The target is a gliding motility-associated C-terminal domain-containing protein from Bacteroidota, and the sequence shown may be just one domain of it.

Target: MIQNETEETEIRQPTFSIPNIFTPNGDNINDFFVIEQIPDIESSHLYIYNLSGRVLYEKMNYKNDWNGNHLPDGVYLYIYKFIYKGNEFIRKGTLTIKRR

The binder is a nanobody, with residues numbered sequentially along the chain.

Starting nanobody: QVQLQESGGGLVQAGGSLTLSCAVSGLTFSNYAFGWFRQAPGKEREFVAAIDPSGGNTYYTDSVKGRFTISRDNAKNTVFLQMNSLKPEDTAVYYCAADRGFFPQLVGKEPAYDYWGQGTQVTVSS

Predicted starting complex, target first:
Amino acid sequence: MIQNETEETEIRQPTFSIPNIFTPNGDNINDFFVIEQIPDIESSHLYIYNLSGRVLYEKMNYKNDWNGNHLPDGVYLYIYKFIYKGNEFIRKGTLTIKRR
Amino acid sequence: QVQLQESGGGLVQAGGSLTLSCAVSGLTFSNYAFGWFRQAPGKEREFVAAIDPSGGNTYYTDSVKGRFTISRDNAKNTVFLQMNSLKPEDTAVYYCAADRGFFPQLVGKEPAYDYWGQGTQVTVSS
């Protein structure tokens, strides 16, 4: 293990879930991309990309209110940047939009 | 304290070669992917190359394929960019960047990178 101050003093990323699928079909079940809210998130920035890397949605301080903006069913990518206890962290993943 | 420090830039004639180095400290080097980006005068910063944490996969923007090679040396905590057959349009400030949560489809996206170096100038004269 490398024992330098910076590696040992890095604030650990908090544990919370970001789903990999939602179903924005208007039935009031999973109609929005909902990221688990935890205490001490000071700010956030959500990016949604298609598989070719084109940004399709971008939101500062995401409020769990995105319904997919009529994007076709399929697989997308997200980047979720956030400030937690004064430190910036980045979560990345895939996101499936599936209405039927 | 995470630090990424580029070196090896300079002035070179077209057709020449340079090797850029990025010395990395303050993180567990083997857990990170690394990328090189560049910013020419008056342009937005653009992706150049990336290497995954294992070193097994490399990625390049089309304009540098066959001319540039990214590599990493885990024993030295250093990332390299070998630049051959340099052209005036390669003139830019070159930045290295570190990415903890590597996704191949996001290697060209600046928001995916956790830490950035200060940059090193490369100038290619005709």

The site on the target is a patch of strands and loops. Y47, Y49, L77, I79 and I90 make much of it greasy or aromatic, K81 and K92 add positive charge, and G93 and T94 sit beside K92. Loop residues E10, L51, S52, G53 and V55 fill out the edges. The nanobody meets this patch mainly with its third loop, CDR3. There D99 forms a salt bridge with K92, the backbones of G101 and A112 hydrogen-bond to K92, and F103, Q105, L106, K109 and P111 lie against the surrounding residues. Every structure and every outcome below is a computational estimate; none has been measured.

What happens if the first mutant carries G101Y and L106V? Both sites are in CDR3. G101 offers only its backbone, hydrogen-bonded to target K92, while L106 rests on Y49, L77, I79 and K92.

Prediction: this mutant is expected to leave affinity about unchanged, so the starting design stays the current lead. Y101 keeps the backbone bond, and V106 keeps L77 and I79 but loses Y49 and K92. F103 picks up L77 and T94. Valine is smaller than leucine yet still greasy, which may be why the trade comes out even.

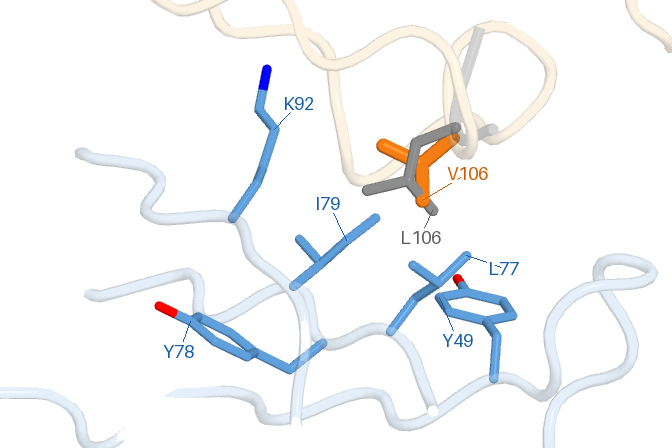
L106V beside target residues Y49, L77, Y78, I79 and K92, with the old side chain in gray, the new one in orange and the target in blue. Only one of the repeated predictions is pictured each time, with dashes for its possible hydrogen bonds; the text counts only contacts that most of the models share.

Can F103L and Y113F improve the current lead? F103 lies against target K92 and G93. Y113, near the end of CDR3, only grazes I90.

Prediction: the model sees no real difference in affinity, and the lead is kept. L103 holds the same two neighbors, F113 still just grazes I90, and the backbone of R100 gains a hydrogen bond to K92. Leucine gives up the aromatic ring but remains greasy, which probably preserves most of the contact.

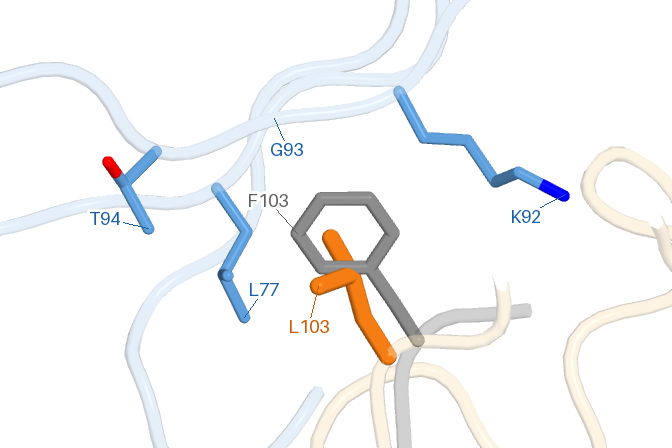
F103L beside target residues L77, K92, G93 and T94.

Does Y115F matter, at a position with no lasting contact to the target? The mutation removes one hydroxyl group from the far end of CDR3.

Prediction: predicted affinity is essentially the same, and the lead does not change. F115 has no stable target contact either. F103 gains L77 and D114 gains I90, but these small additions bring no predicted benefit. A residue that does not touch the target has little direct influence to lose, which likely explains the flat result.

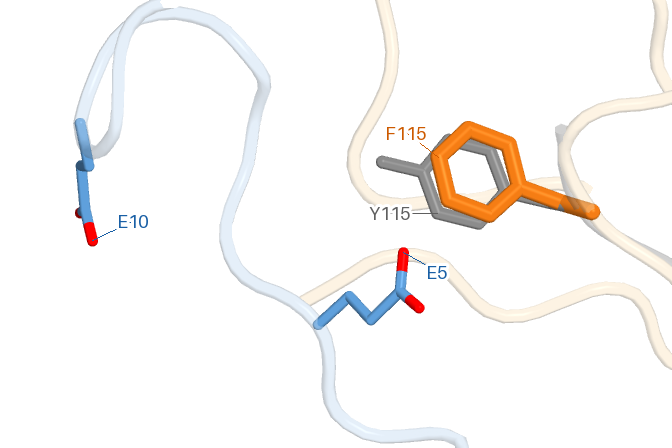
Y115F, with target residues E5 and E10 drawn.

What do Q105V and A112W do together? Q105 lies against target L77, and the backbone of A112 hydrogen-bonds to K92. One mutation swaps a polar side chain for a greasy one; the other swaps a very small side chain for a very large one.

Prediction: the mutant is strongly disfavored by the calculation, and the lead stands. The model no longer places the nanobody reliably on the site, so no new contacts can be read. Tryptophan's bulk in place of alanine is a plausible cause, but the two mutations were made together and neither can be blamed alone.

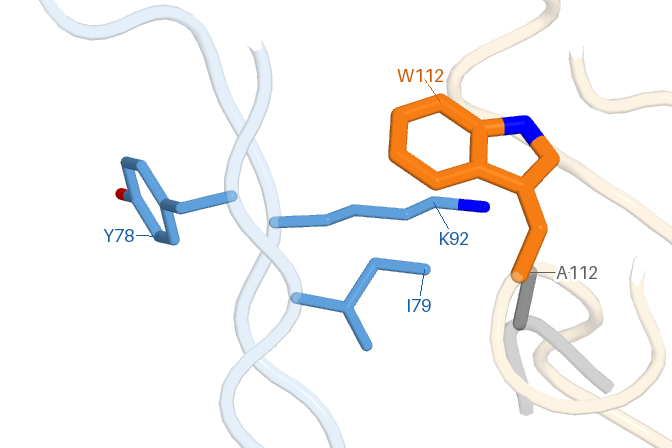
A112W beside target residues Y78, I79 and K92.

How does G101D, on its own, affect the current lead? The backbone of G101 hydrogen-bonds to target K92, and glycine has no side chain to add anything more.

Prediction: the mutation is favored by the calculation, and the G101D mutant becomes the current lead. D101 keeps the same backbone bond, and no other contact is listed as new. The likely gain is charge, since aspartate places a negative group near the positively charged K92.

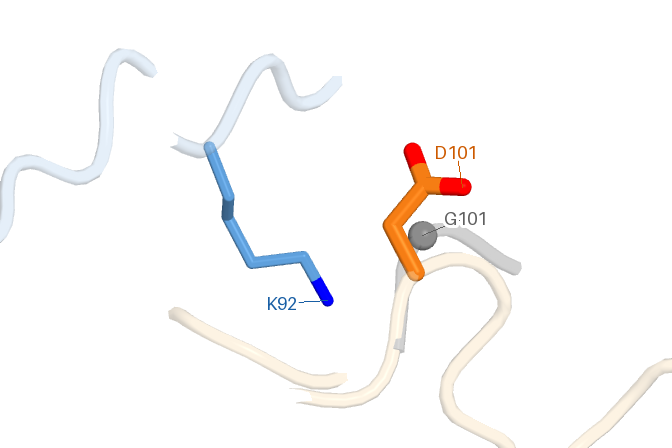
G101D beside target residue K92.

Would a bigger, aromatic side chain serve better at position 106, through L106F? In the current lead, L106 touches target Y49, L77, I79 and K92.

Prediction: L106F is expected to reduce affinity, and the lead is kept. F106 touches the same four residues, so the contacts alone do not explain the loss. Phenylalanine is larger than leucine, and the space here may suit the smaller side chain better.

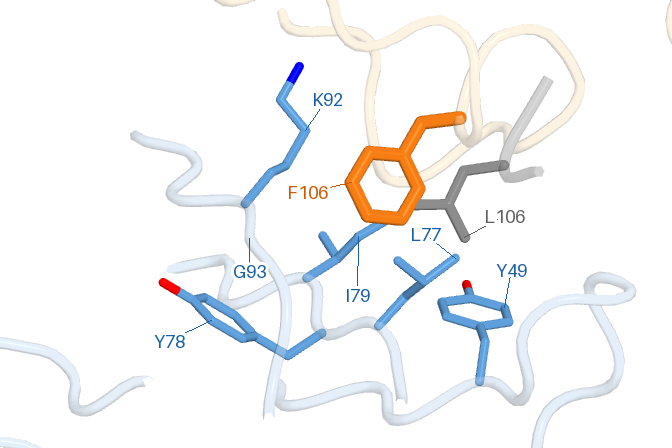
L106F beside target residues Y49, L77, Y78, I79, K92 and G93.

What if two contact residues are trimmed at once, with F103S and K109T? F103 now lies against target L77, K92 and G93. K109 rests on Y49 and G53, and its side chain hydrogen-bonds to the backbone of G53.

Prediction: the mutant is far less likely to bind, by the model, and the lead stays put. The placement on the site becomes unreliable, leaving no contacts to compare. Serine and threonine are both much smaller than the residues they replace, so lost contact surface is the likely reason, though the pair does not show which loss matters more.

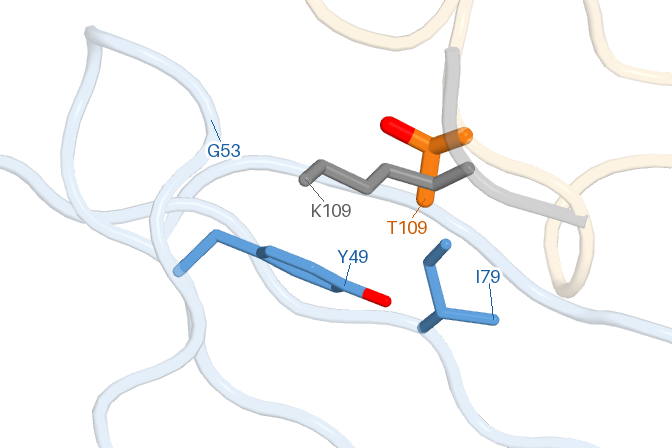
K109T beside target residues Y49, G53 and I79.

Is the salt bridge at position 99 essential? This mutant carries D99M and D101E. D99 pairs with target K92, and the backbone of D101 hydrogen-bonds to the same lysine.

Prediction: affinity is expected to hold about level, and the lead remains. M99 merely brushes K92, so the salt bridge is gone, while E101 keeps its backbone bond. Glutamate retains the negative charge at 101, which may help offset the charge lost at 99.

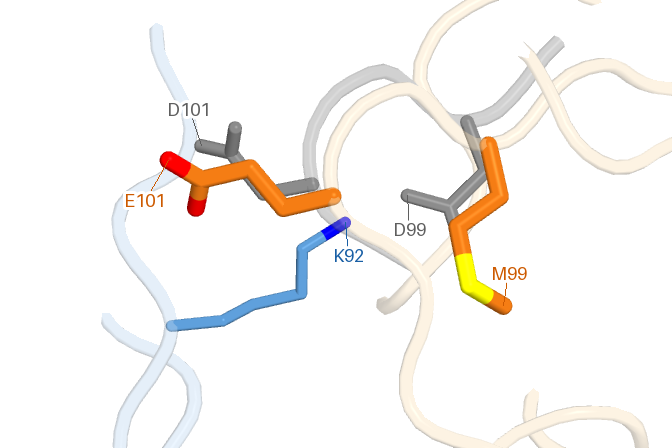
D99M and D101E beside target residue K92.

And if position 99 becomes glycine instead, in a mutant with D99G and D101E? The starting contacts are the same: the D99 salt bridge and the D101 backbone bond, both to target K92.

Prediction: predicted affinity is far lower, and the lead is unchanged. The model cannot settle the nanobody on the site with any confidence. The previous mutant also had E101, so the difference between the two comes down to methionine versus glycine at 99. Both lack the charge, but glycine lacks a side chain altogether, which suggests that some bulk is needed here.

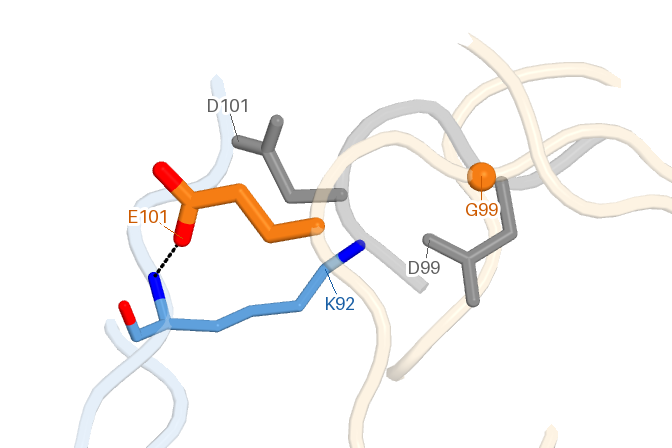
D99G and D101E beside target residue K92.

What follows from moving the positive charge along the loop, with R100L and F103R? R100 only grazes target Q13 and K92, while F103 lies against L77, K92 and G93.

Prediction: this mutant is disfavored by the calculation, and the lead holds. The backbone of L100 gains a hydrogen bond to K92, but R103 loses L77 and keeps only K92 and G93. A likely problem is like charge, with arginine now resting against a lysine, though R100L may contribute too.

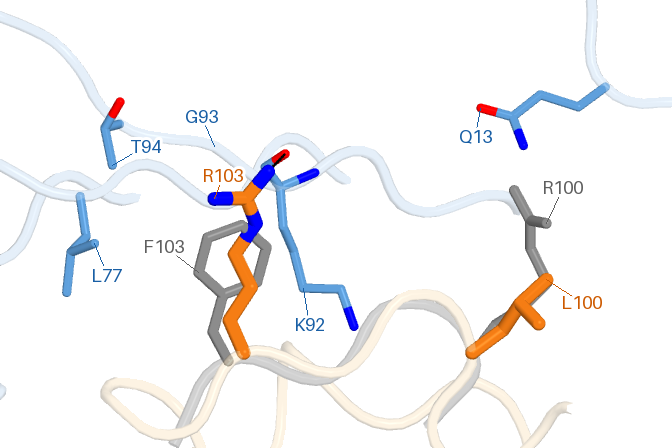
R100L and F103R beside target residues Q13, L77, K92, G93 and T94.

Can polar groups be added to this greasy stretch, through F103Y and P111E? F103 lies against target L77, K92 and G93, and P111 against Y47 and I79.

Prediction: predicted affinity is higher, and this mutant becomes the current lead. Y103 keeps all three of its neighbors. E111 keeps Y47 and I79, adds Y49, and forms a hydrogen bond with Y49. That bond, which proline's side chain cannot make, is a reasonable explanation, but the mutations came as a pair and the credit stays shared.

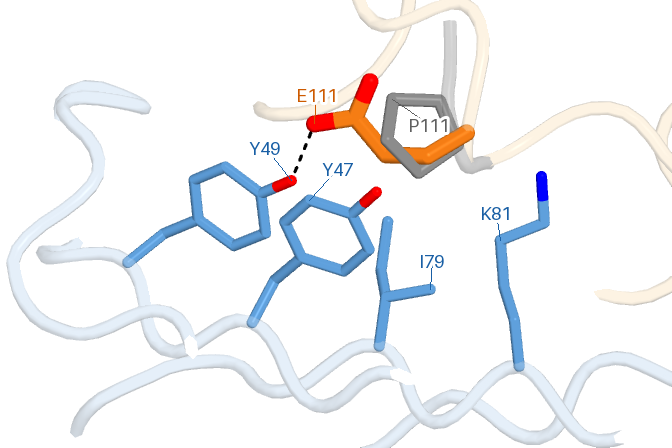
P111E beside target residues Y47, Y49, I79 and K81.

Would a greasy side chain do as well at 111, with E111I? E111 touches target Y47, Y49 and I79 and hydrogen-bonds to Y49.

Prediction: the mutation is expected to reduce affinity, and the lead keeps E111. I111 still lies against Y47 and I79, but both the contact and the hydrogen bond with Y49 disappear. Isoleucine has no polar group in its side chain to replace that bond, which probably accounts for the drop.

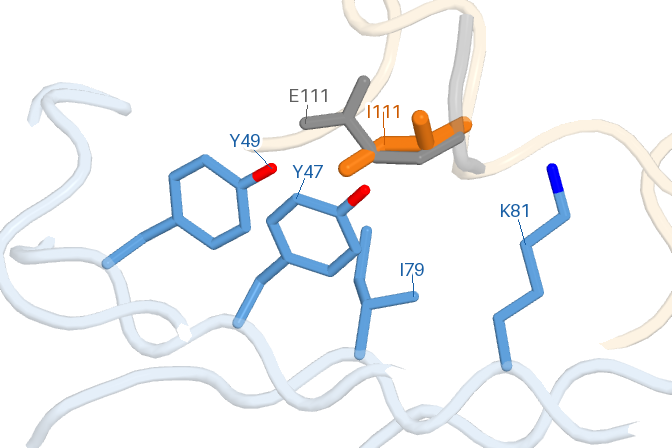
E111I beside target residues Y47, Y49, I79 and K81.

What do D101G and Q105G cost or gain? The backbone of D101 hydrogen-bonds to target K92, and Q105 lies against L51 and L77.

Prediction: the mutant is less likely to bind, by the model, and the lead is retained. G101 now only skims K92, and G105 has just faint contact with L51, S52, G53 and L77. There are gains: a backbone bond from R100 to K92, a salt bridge from D114 to K92, and contact between E111 and K81. They evidently do not compensate, perhaps because two side chains have been removed; their separate costs are unknown.

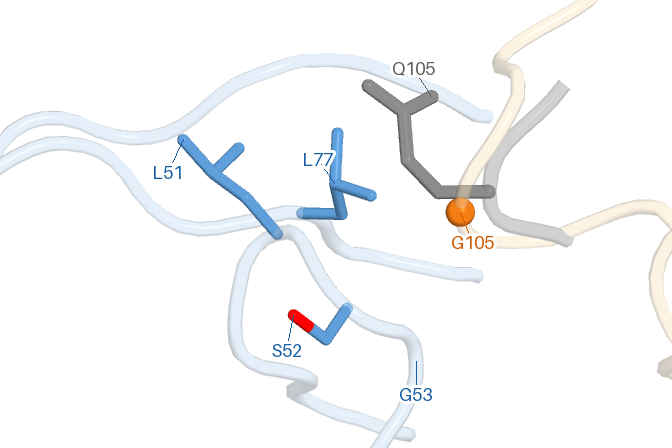
Q105G beside target residues L51, S52, G53 and L77.

Can CDR1 contribute, through G26Q? G26 sits outside the main contact loop and only grazes target T9 and E10.

Prediction: affinity is expected to stay about where it is, and the lead does not change. Q26 does form a hydrogen bond with E7, as a longer polar side chain can. The contacts do not show why this bond brings no predicted benefit.

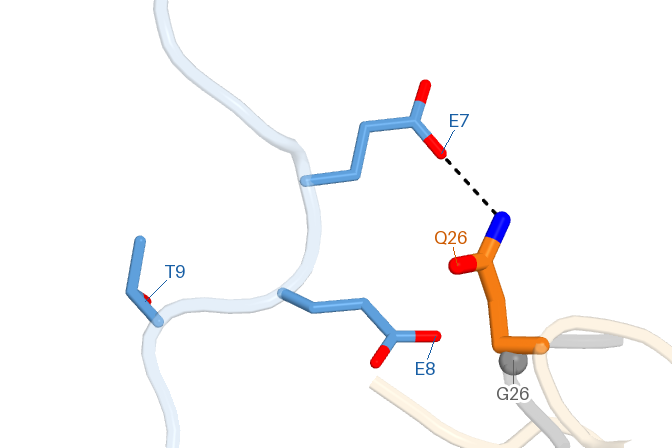
G26Q beside target residues E7, E8 and T9.

How does the loop take R100I and Y103K? R100 grazes target K92, and Y103 lies against L77, K92 and G93.

Prediction: predicted affinity falls sharply, and the lead stays. The backbone of I100 gains a hydrogen bond to K92, but K103 touches only K92, having lost L77 and G93. Putting a lysine against a lysine is likely unfavorable, and the aromatic ring is gone as well. R100I may also play a part.

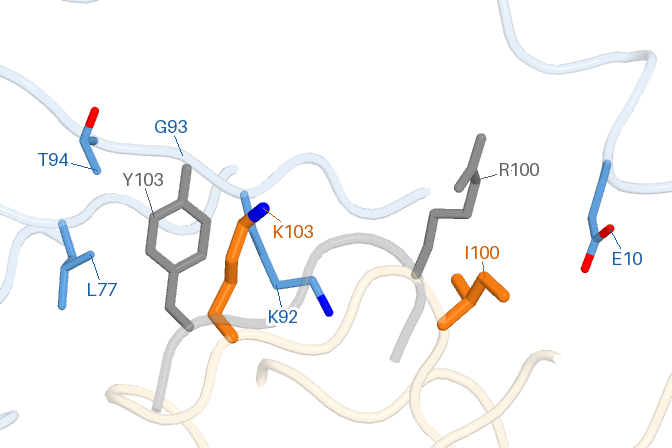
R100I and Y103K beside target residues E10, L77, K92, G93 and T94.

What about K109R and D114N? K109 touches target Y49 and G53 and hydrogen-bonds to the backbone of G53. D114 grazes I90 and K92.

Prediction: this mutant is expected to enhance affinity, and it becomes the current lead. R109 stays on Y49 but gives up G53 and its hydrogen bond, N114 grazes only I90, and E111 gains contact with K81. The contacts do not fully explain the improvement. The new closeness of E111 and K81, which carry opposite charges, may help, and the two mutations cannot be separated.

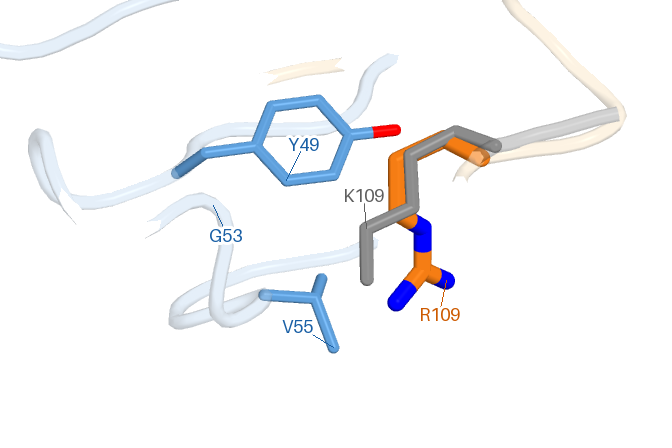
K109R beside target residues Y49, G53 and V55.

That mutant is the overall best. It carries G101D, F103Y, K109R, P111E and D114N, and its predicted affinity is far higher than that of the starting design.

Final nanobody: QVQLQESGGGLVQAGGSLTLSCAVSGLTFSNYAFGWFRQAPGKEREFVAAIDPSGGNTYYTDSVKGRFTISRDNAKNTVFLQMNSLKPEDTAVYYCAADRDFYPQLVGREEAYNYWGQGTQVTVSS

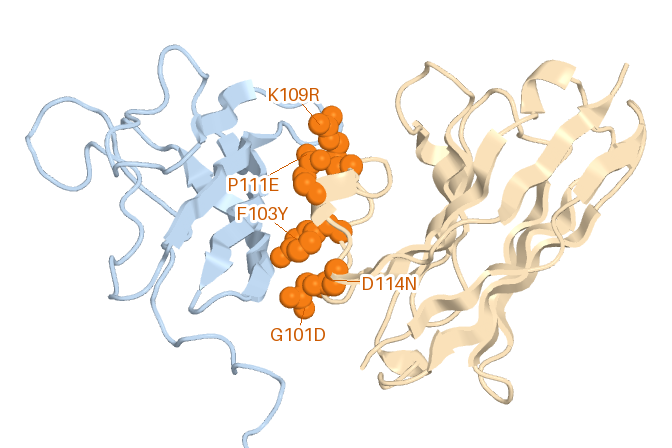
The whole final complex, with the target in pale blue, the binder in pale orange and the side chains that differ from the start as orange spheres.

What does this target want from a binder? The predictions favor a CDR3 that combines negative charge near K92 with greasy and aromatic contact across the strands. At 99, aspartate supplies a salt bridge; methionine is tolerated alongside D101E, but glycine is not. At 101, aspartate is favored over glycine. At 103, an aromatic side chain suits L77, K92 and G93, and leucine holds level in its pair, while serine, arginine and lysine appear only in losing pairs. At 106, leucine fits; phenylalanine is disfavored, and valine is neutral when paired with G101Y. At 111, glutamate, reaching Y49, clearly beats isoleucine, although its advantage over proline was seen only together with F103Y.

Other lessons are less certain. A long, positively charged residue at 109 suits Y49, with arginine arriving in a winning pair and threonine in a losing one. Glutamine at 105 and alanine at 112 are the safer choices, since their replacements were disfavored, though always in company. What to avoid, then, is positive charge at 103, a bare glycine at 99, and extra bulk at 106 and probably at 112.